Mutational refinement of a minibinder against HlyU

The target is the transcriptional activator HlyU from Oxalobacteraceae.

Target sequence: MPIKYVDFYEVNYTAERLRGCKLWGAYVAIYAPSPNPMHRVNLVKKRRVSADHQFTTEADAMAEAGEAAVKLVERRQRRYVFHP

Starting binder sequence: MSLSPAEADRLKRLLMRIIRRMRRQGEHDLARRLENDAKLFMAIQISLNGEEAAAAGLEGPELSAADLAELRRDAELTMGKIMETIREFLRRQ

Structure prediction before any mutation:
């Protein structure tokens, strides 16, 4: 499962084939910031994102999953943004 | 350790003042360390609060008591690092 780090959050994202068809869904999981990278609390358990859309390719679903994950984390940060 | 939104905002402003003072005095390594740890501490507070995630539609399963305790410990450890960096800065004055 591909991993991306956004402002200390670990974001896992993937594409999975939808049941009963040859289309793909986009999925995301988010883990809490931690001073210990070996162990992180799961804040958002793996779930489907952009569920109103079924993707014809794995690559398109994967791209959407990555993009949606970044947007979700960016919303969480608004209150405590540091401006160096 | 869990802060209210008002407490977190006050702490953020205080830490930013200290970071700027460190930079003005040429303590760039300490300033970088403090900024990184402060950002991490604030992100942990967001995770503990839960309300902003719910409002943004990021609801996952409710965190267990063990998960919350782990986040509070992580916040305490990170605050410890923040305080040590500040103490080191003050010793150099």
């Amino acid at each position: 499962m591909p991993i991306k780090y956004v402002d200390f959050y670990e974001v896992n994202y993937t594409a999975e084939r939808l049941r009963g068809c040859k289309l793909w869904g986009a999925y995301v999981a988010i883990y809490a910031p931690s001073p210990n990278p070996m162990h992180r609390v799961n804040l958002v358990k793996k779930r489907r994102v952009s569920a109103d859309h079924q993707f014809t390719t794995e690559a398109d679903a994967m791209a959407e999953a990555g993009e949606a994950a970044v947007k979700l984390v960016e919303r969480r940060q608004r209150r405590y943004v540091f401006h160096p | 350790m869990s802060l209210s939104p008002a407490e977190a905002d006050r702490l953020k402003r205080l830490l930013m003042r200290i970071i700027r003072r460190m930079r003005r005095q040429g303590e760039h390594d300490l300033a970088r360390r403090l900024e990184n740890d402060a950002k991490l501490f604030m992100a942990i507070q967001i995770s503990l609060n839960g309300e902003e995630a719910a409002a943004a539609g990021l609801e996952g399963p409710e965190l267990s008591a063990a998960d919350l305790a782990e986040l509070r410990r992580d916040a305490e450890l990170t605050m410890g690092k923040i305080m040590e960096t500040i103490r080191e800065f003050l010793r150099r004055q």

All structures and binding effects described here come from computation, not measurement.

In the first trial, introducing R23L and A43I into the starting binder produces a predicted loss in binding. Beforehand, binder Ala43 in helix 2 rests against target Pro33, while binder Arg23 in helix 1 has no stable partner. The mutant cannot be placed reliably, so crowding by the larger isoleucine is only a conjecture. The starting sequence remains the working design.

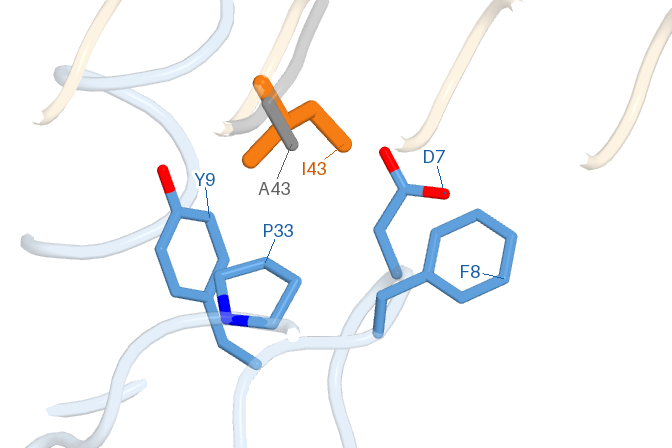
A43I near target Phe8, Tyr9 and Pro33, with the old side chain in gray, the new one in orange and target residues in blue. Here and below, any dashes link polar atoms that lie close in one sampled model; a bond that most other predictions lack is treated as absent in the text.

For A56S, L58Y and E59Y, predicted binding is about unchanged relative to the working design. In the binder loop, Tyr58 keeps the leucine's contact with target Leu72 and takes over from position 59 a backbone hydrogen bond to target Arg47. Binder Tyr59 lies against target Leu43, Val44 and Arg76, and the serine finds no lasting partner. The loop seems to trade contacts of similar worth, and the mutations are set aside.

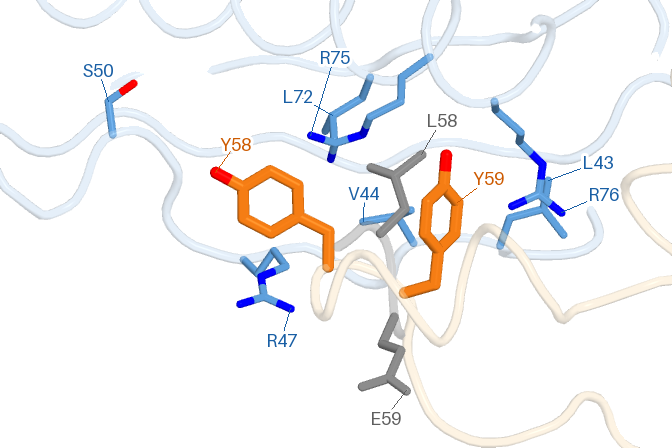
L58Y and E59Y among target Leu43, Val44, Arg47, Leu72 and Arg76.

The L40S, I46Q, A56K mutant is expected to bind less avidly than the working design and is discarded. Binder Leu40 ordinarily covers target Phe8 and Pro33 through Pro35, and binder Ile46 meets target Arg76 and Tyr80. Making both polar plausibly erodes the hydrophobic face of helix 2, although there is no dependable model of the mutant complex to confirm this.

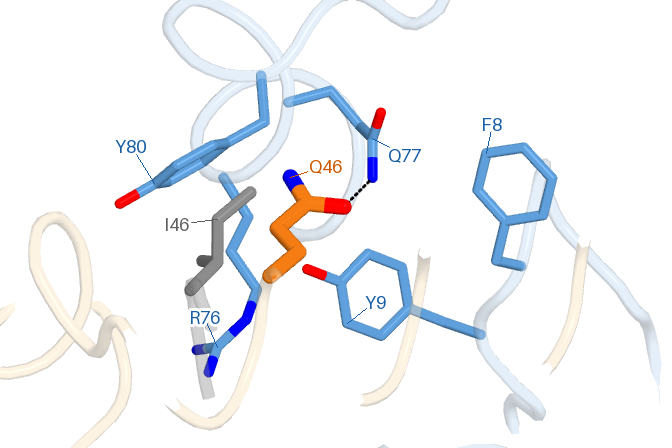
I46Q beside target Arg76, Gln77 and Tyr80.

Introduced into the working design, E35R and L58I produce a predicted gain in binding. Where binder Glu35 had no steady contact, arginine lies against target Phe82 and hydrogen bonds to its backbone, as a hydrogen-bond donor can and a carboxylate generally cannot do with a carbonyl. Binder position 58 moves from target Leu72 and Arg76 to Val44 and Arg47, and binder Glu51 gains a salt bridge with target Arg79. Either mutation could be responsible, and both are carried forward.

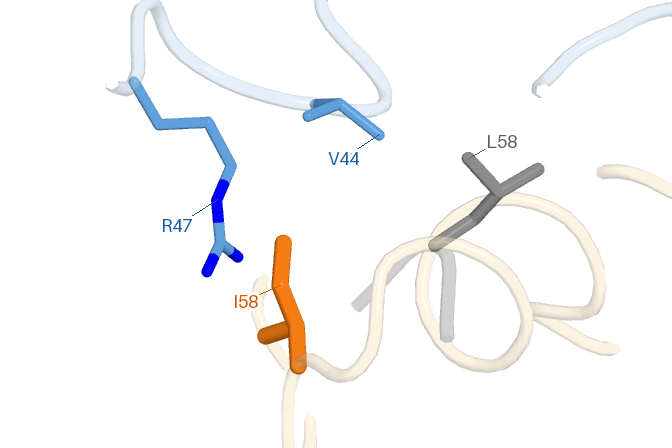
L58I with target Val44 and Arg47, the old binder superimposed on the new pose.

With K12G, E62P and K81H, predicted binding is greatly improved. Glycine gives up the lysine's hydrogen bond to the backbone of target Val81 and most of its contact with target Phe82. The proline only grazes target Arg47, while binder His81 in helix 3 settles on target Pro35. The whole binder shifts, bringing its Leu40 onto target Val41 and its Ala43 against target Leu43 and Arg76. This reseating may matter more than any single contact, and all three mutations join the working design.

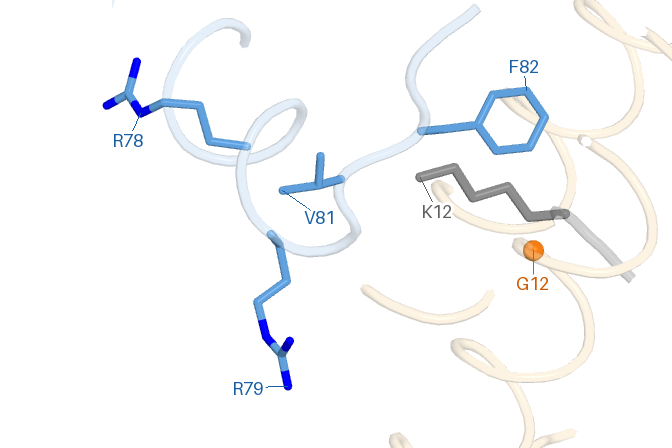
K12G near target Arg79, Val81 and Phe82.

The G57E, P61A mutant is predicted to bind less avidly and is not retained. Binder position 57 keeps its backbone hydrogen bonds with target Ser50 and Ala51, as position 61 does with target Arg47, so the contacts do not explain the loss. One possibility is that the loop prefers a backbone geometry most accessible to glycine.

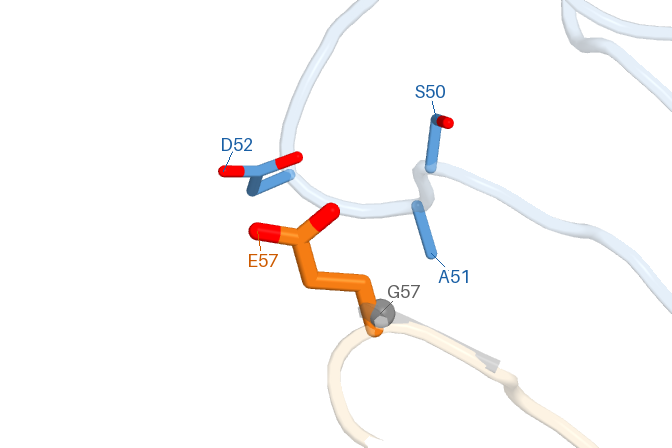
G57E alongside target Ser50, Ala51 and Asp52.

Introducing E52D, P61A and L63N produces a computed gain in binding, and all three are kept. The shorter binder Asp52 preserves the salt bridge with target Arg76 and adds contact with target Leu72. The alanine retains the backbone bond to target Arg47, while the asparagine relinquishes target Lys45. Elsewhere, binder Asp9 pairs with target Arg79, and binder Arg23 and Arg35 bond to the backbone of target His83 and Phe82, respectively. These polar links may account for the gain. Since P61A is tolerated here, G57E is the likelier cause of the preceding loss.

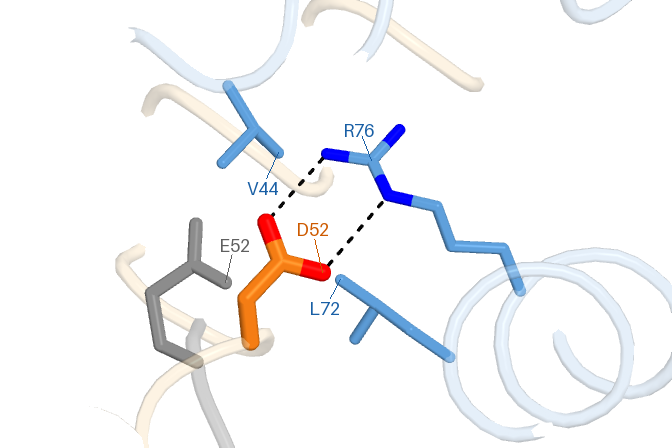
E52D with target Val44, Leu72 and Arg76.

For D9E and R35V, predicted binding is weakened, and the working design stands. Binder Glu9 maintains the salt bridge with target Arg79 and also touches target Tyr80. Valine, however, loses the arginine's hydrogen bond and all its contact with target Phe82, His83 and Pro84. Its short reach is the more plausible explanation.

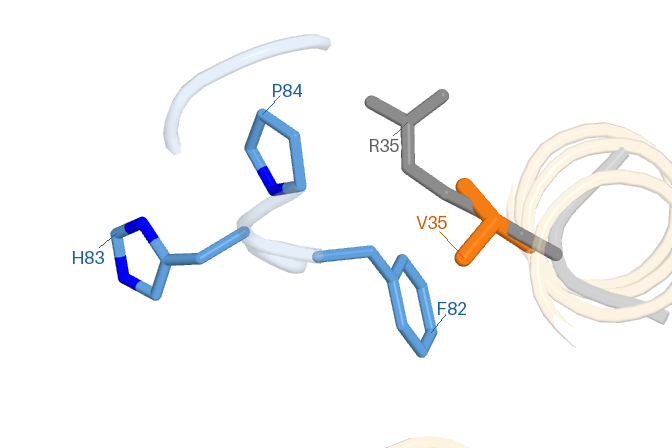
R35V opposite target Phe82, His83 and Pro84.

The R35E, D52E, I58L mutant is expected to bind far less avidly, so these three reversions are dropped. Binder Glu52 and Leu58 preserve their predecessors' contacts and even extend them. Binder Glu35 keeps only a contact with target Phe82, without the hydrogen bond, and the polar links from binder Asp9 and Arg23 vanish. The loss therefore appears to center on the target's C-terminal tail.

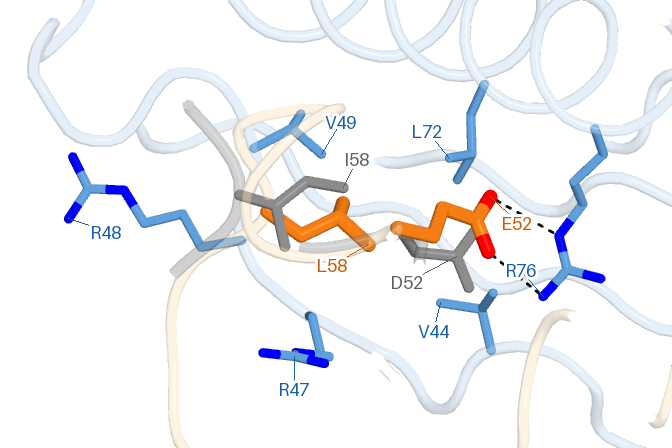
I58L and D52E among target Arg47, Val49, Leu72 and Arg76.

Introduced together, R35L and E59Y produce a predicted loss in binding and are not adopted. Leucine reaches target Phe82, but its side chain cannot hydrogen bond as arginine's does. Binder Tyr59 stays against target Ala51 yet loses the backbone pairing with target Arg48, and binder Gly57 loses its bond to target Ala51. Either site could contribute.

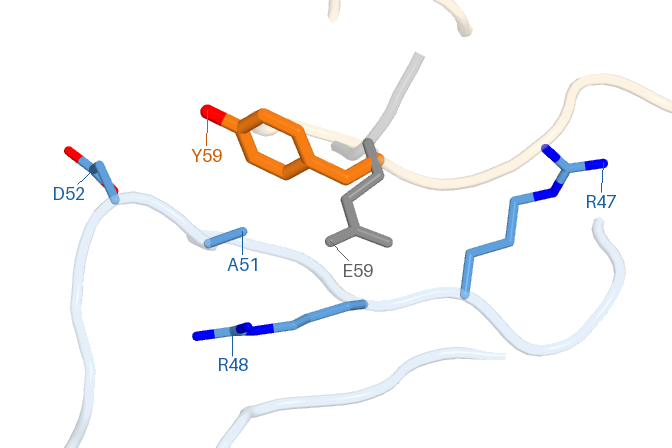
E59Y near target Arg47, Arg48 and Ala51.

With G12R, E59A and E70K, predicted binding is essentially unchanged. Binder Arg12 gains contacts with target Tyr80, Val81 and Phe82, perhaps offset by the loss of the salt bridge between binder Asp9 and target Arg79. Binder Ala59 preserves the backbone pairing with target Arg48, suggesting that the glutamate side chain is dispensable, and binder Lys70 has no regular partner. The working design stays as it is.

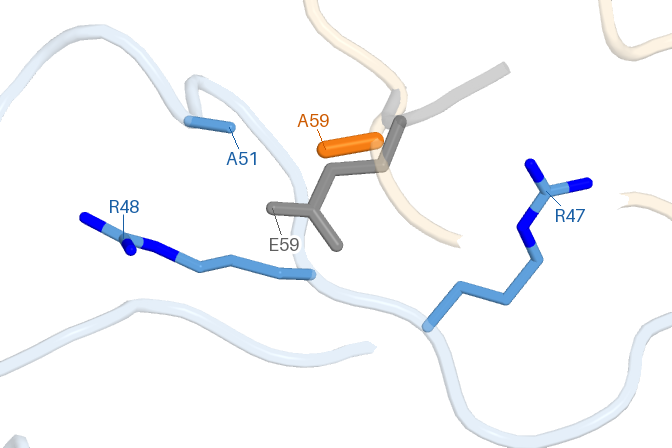
E59A beside target Arg47, Arg48 and Ala51.

The P5L, A8V, D74E mutant is predicted to bind much less avidly and is rejected. Binder Leu5 remains peripheral, and Val8 loses the alanine's contact with target Tyr80. Although binder Glu74 adds a hydrogen bond to target His39, binder Asp9, Arg23 and Arg35 all lose their polar links to the tail. Added bulk in helix 1 may disturb that region, but the mutations cannot be separated.

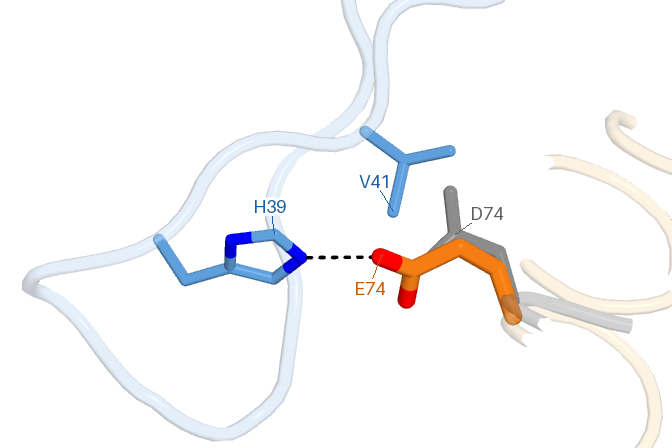
D74E with target His39 and Val41.

Introducing I19L, S47A and H81D produces a large computed loss in binding, and none is kept. Binder Ser47 hydrogen bonds to target Arg76 and the backbone of target Leu43, whereas alanine, lacking the hydroxyl, merely touches the latter. The aspartate largely withdraws from target Pro35. Binder Leu19 gains target Pro84, but the same three links to the tail disappear. New nonpolar contact apparently fails to replace the lost polar bonds.

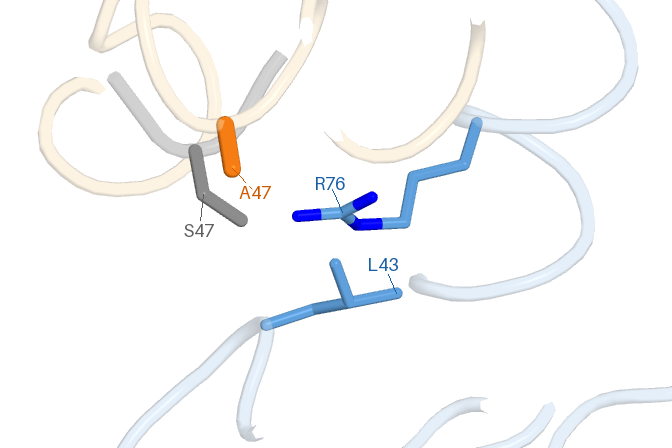
S47A next to target Leu43 and Arg76.

For I58R and L71N, predicted binding is severely weakened, and both are discarded. Binder Ile58 nestles against target Arg47 and Leu72, but arginine holds no stable contact there, possibly because the neighborhood is already positively charged. Binder position 71 is marginal to the interface before and after, although asparagine could also unsettle helix 3.

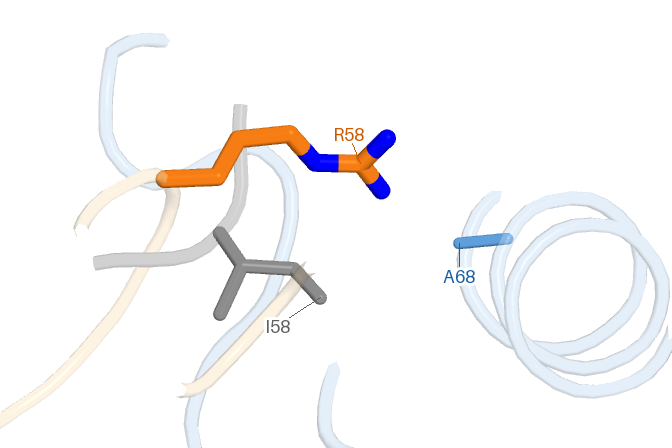
I58R with target Ala68, the old binder superimposed on the new pose.

The D9M, E51W, A54Q mutant is expected to bind far less avidly and is set aside. Binder Asp9 and Glu51 both form salt bridges with target Arg79, and both bridges are removed. Tryptophan lies against target Arg79 and Tyr80, glutamine only brushes that arginine, and methionine finds no partner. Aromatic contact seems a poor substitute for charge pairing here.

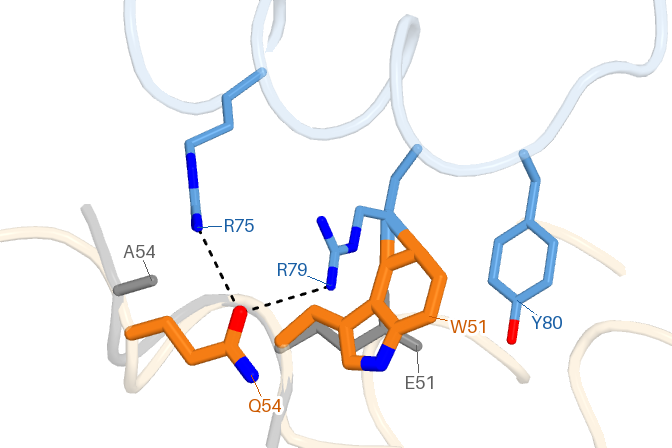
E51W and A54Q near target Arg75, Arg79 and Tyr80.

Introduced into the working design, P5D, R35L and D74F produce a large predicted loss in binding and go no further. Binder Asp5 gains a salt bridge with target Arg79, and binder Phe74 adds target Ser34 to the existing contact with target Val41. Leucine again retains only nonpolar contact with target Phe82. That is the evident deficit, though the contacts do not explain why this loss exceeds the earlier one involving R35L.

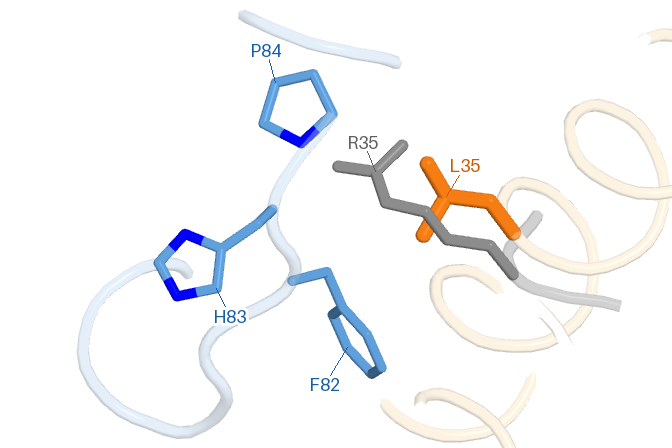
R35L facing target Phe82, His83 and Pro84.

With A38G, I44G and A55K, predicted binding is greatly weakened, and the working design is retained. The glycines give up close contact with target Phe82 and Val41, respectively, and may also destabilize helix 2. Binder Lys55 brings a positive charge near target Arg75, where alanine was neutral. Lost packing, flexibility and repulsion could all contribute.

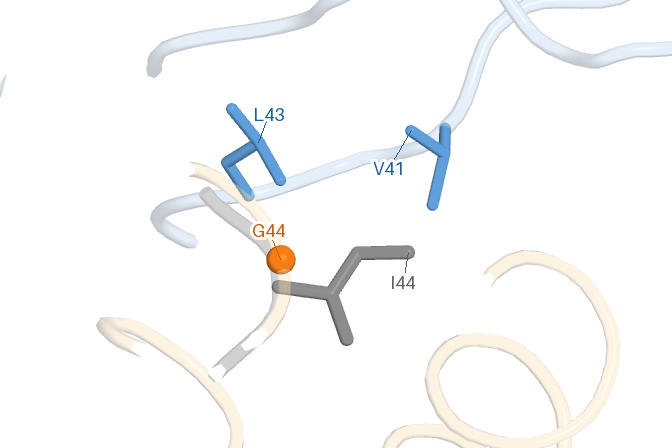
I44G beside target Val41 and Leu43.

The R35W, G60V, D74Y mutant is predicted to bind much less avidly and is not adopted. Tryptophan touches target Phe82 without the arginine's hydrogen bond, and tyrosine spreads from target Val41 onto Ser34 and Pro35. Binder Val60 makes only glancing contacts, while binder Gly57 and Glu59 lose backbone bonds to target Ala51 and Arg48, suggesting a distorted loop. The added aromatic surface does not appear to compensate.

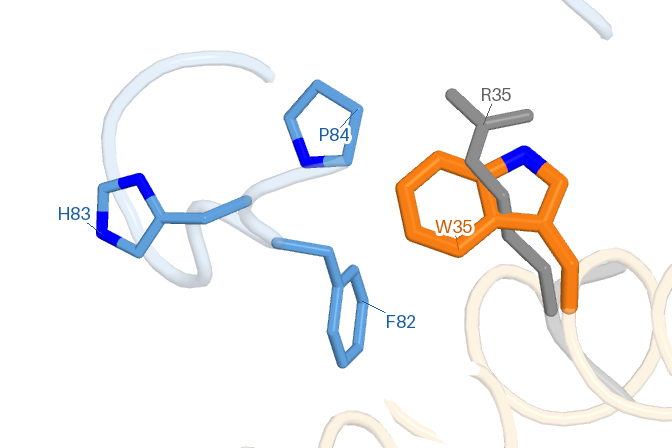
R35W with target Phe82, His83 and Pro84.

The best design overall is thus the one from the seventh trial, carrying K12G, E35R, E52D, L58I, P61A, E62P, L63N and K81H. It is predicted to bind far better than the starting design, with a confidently modelled interface.

Final binder sequence: MSLSPAEADRLGRLLMRIIRRMRRQGEHDLARRLRNDAKLFMAIQISLNGEDAAAAGIEGAPNSAADLAELRRDAELTMGHIMETIREFLRRQ

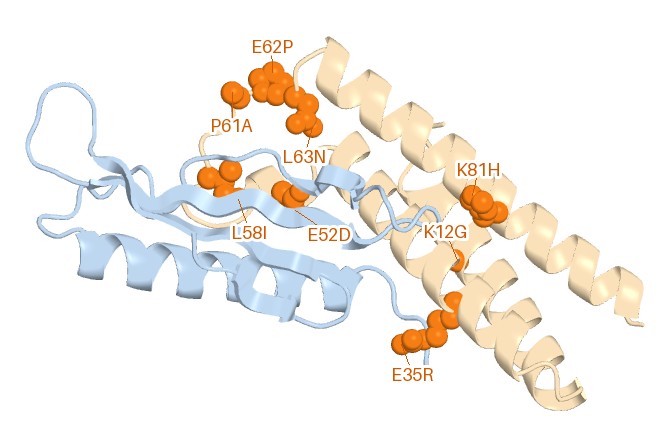
The final complex, with the target in pale blue, the binder in pale orange and side chains that differ from the start as orange spheres.

The predictions favor a binder whose helix 2 presents a largely nonpolar face. Binder Ala38, Met42 and Ile46 together cover target Tyr80 and Phe82, while binder Leu40, Ala43 and Ile44 cover target Phe8, Tyr9, Val41 and Leu43. On the flanking helices, binder Ala8 meets target Tyr80 and binder His81 meets target Pro35. The most consistent preference is for arginine at binder position 35, long enough to lie along the target's tail and donate a hydrogen bond to its backbone. Every variant replacing it, with valine, glutamate, leucine or tryptophan, has weaker predicted binding.

Around this core, the predictions favor acidic residues at binder positions 9 and 51 for target Arg79, and an acid at 52 and a small hydroxyl at 47 for target Arg76. They also favor a loop with isoleucine at 58 and glycines at 57 and 60, whose backbone bonds to target Arg47, Arg48, Ser50 and Ala51. They disfavor positive charge at binder positions 55 and 58, polar residues or glycine at the nonpolar positions of helix 2, and extra bulk at 8 and 74. Because every trial combines mutations, each of these preferences remains an inference.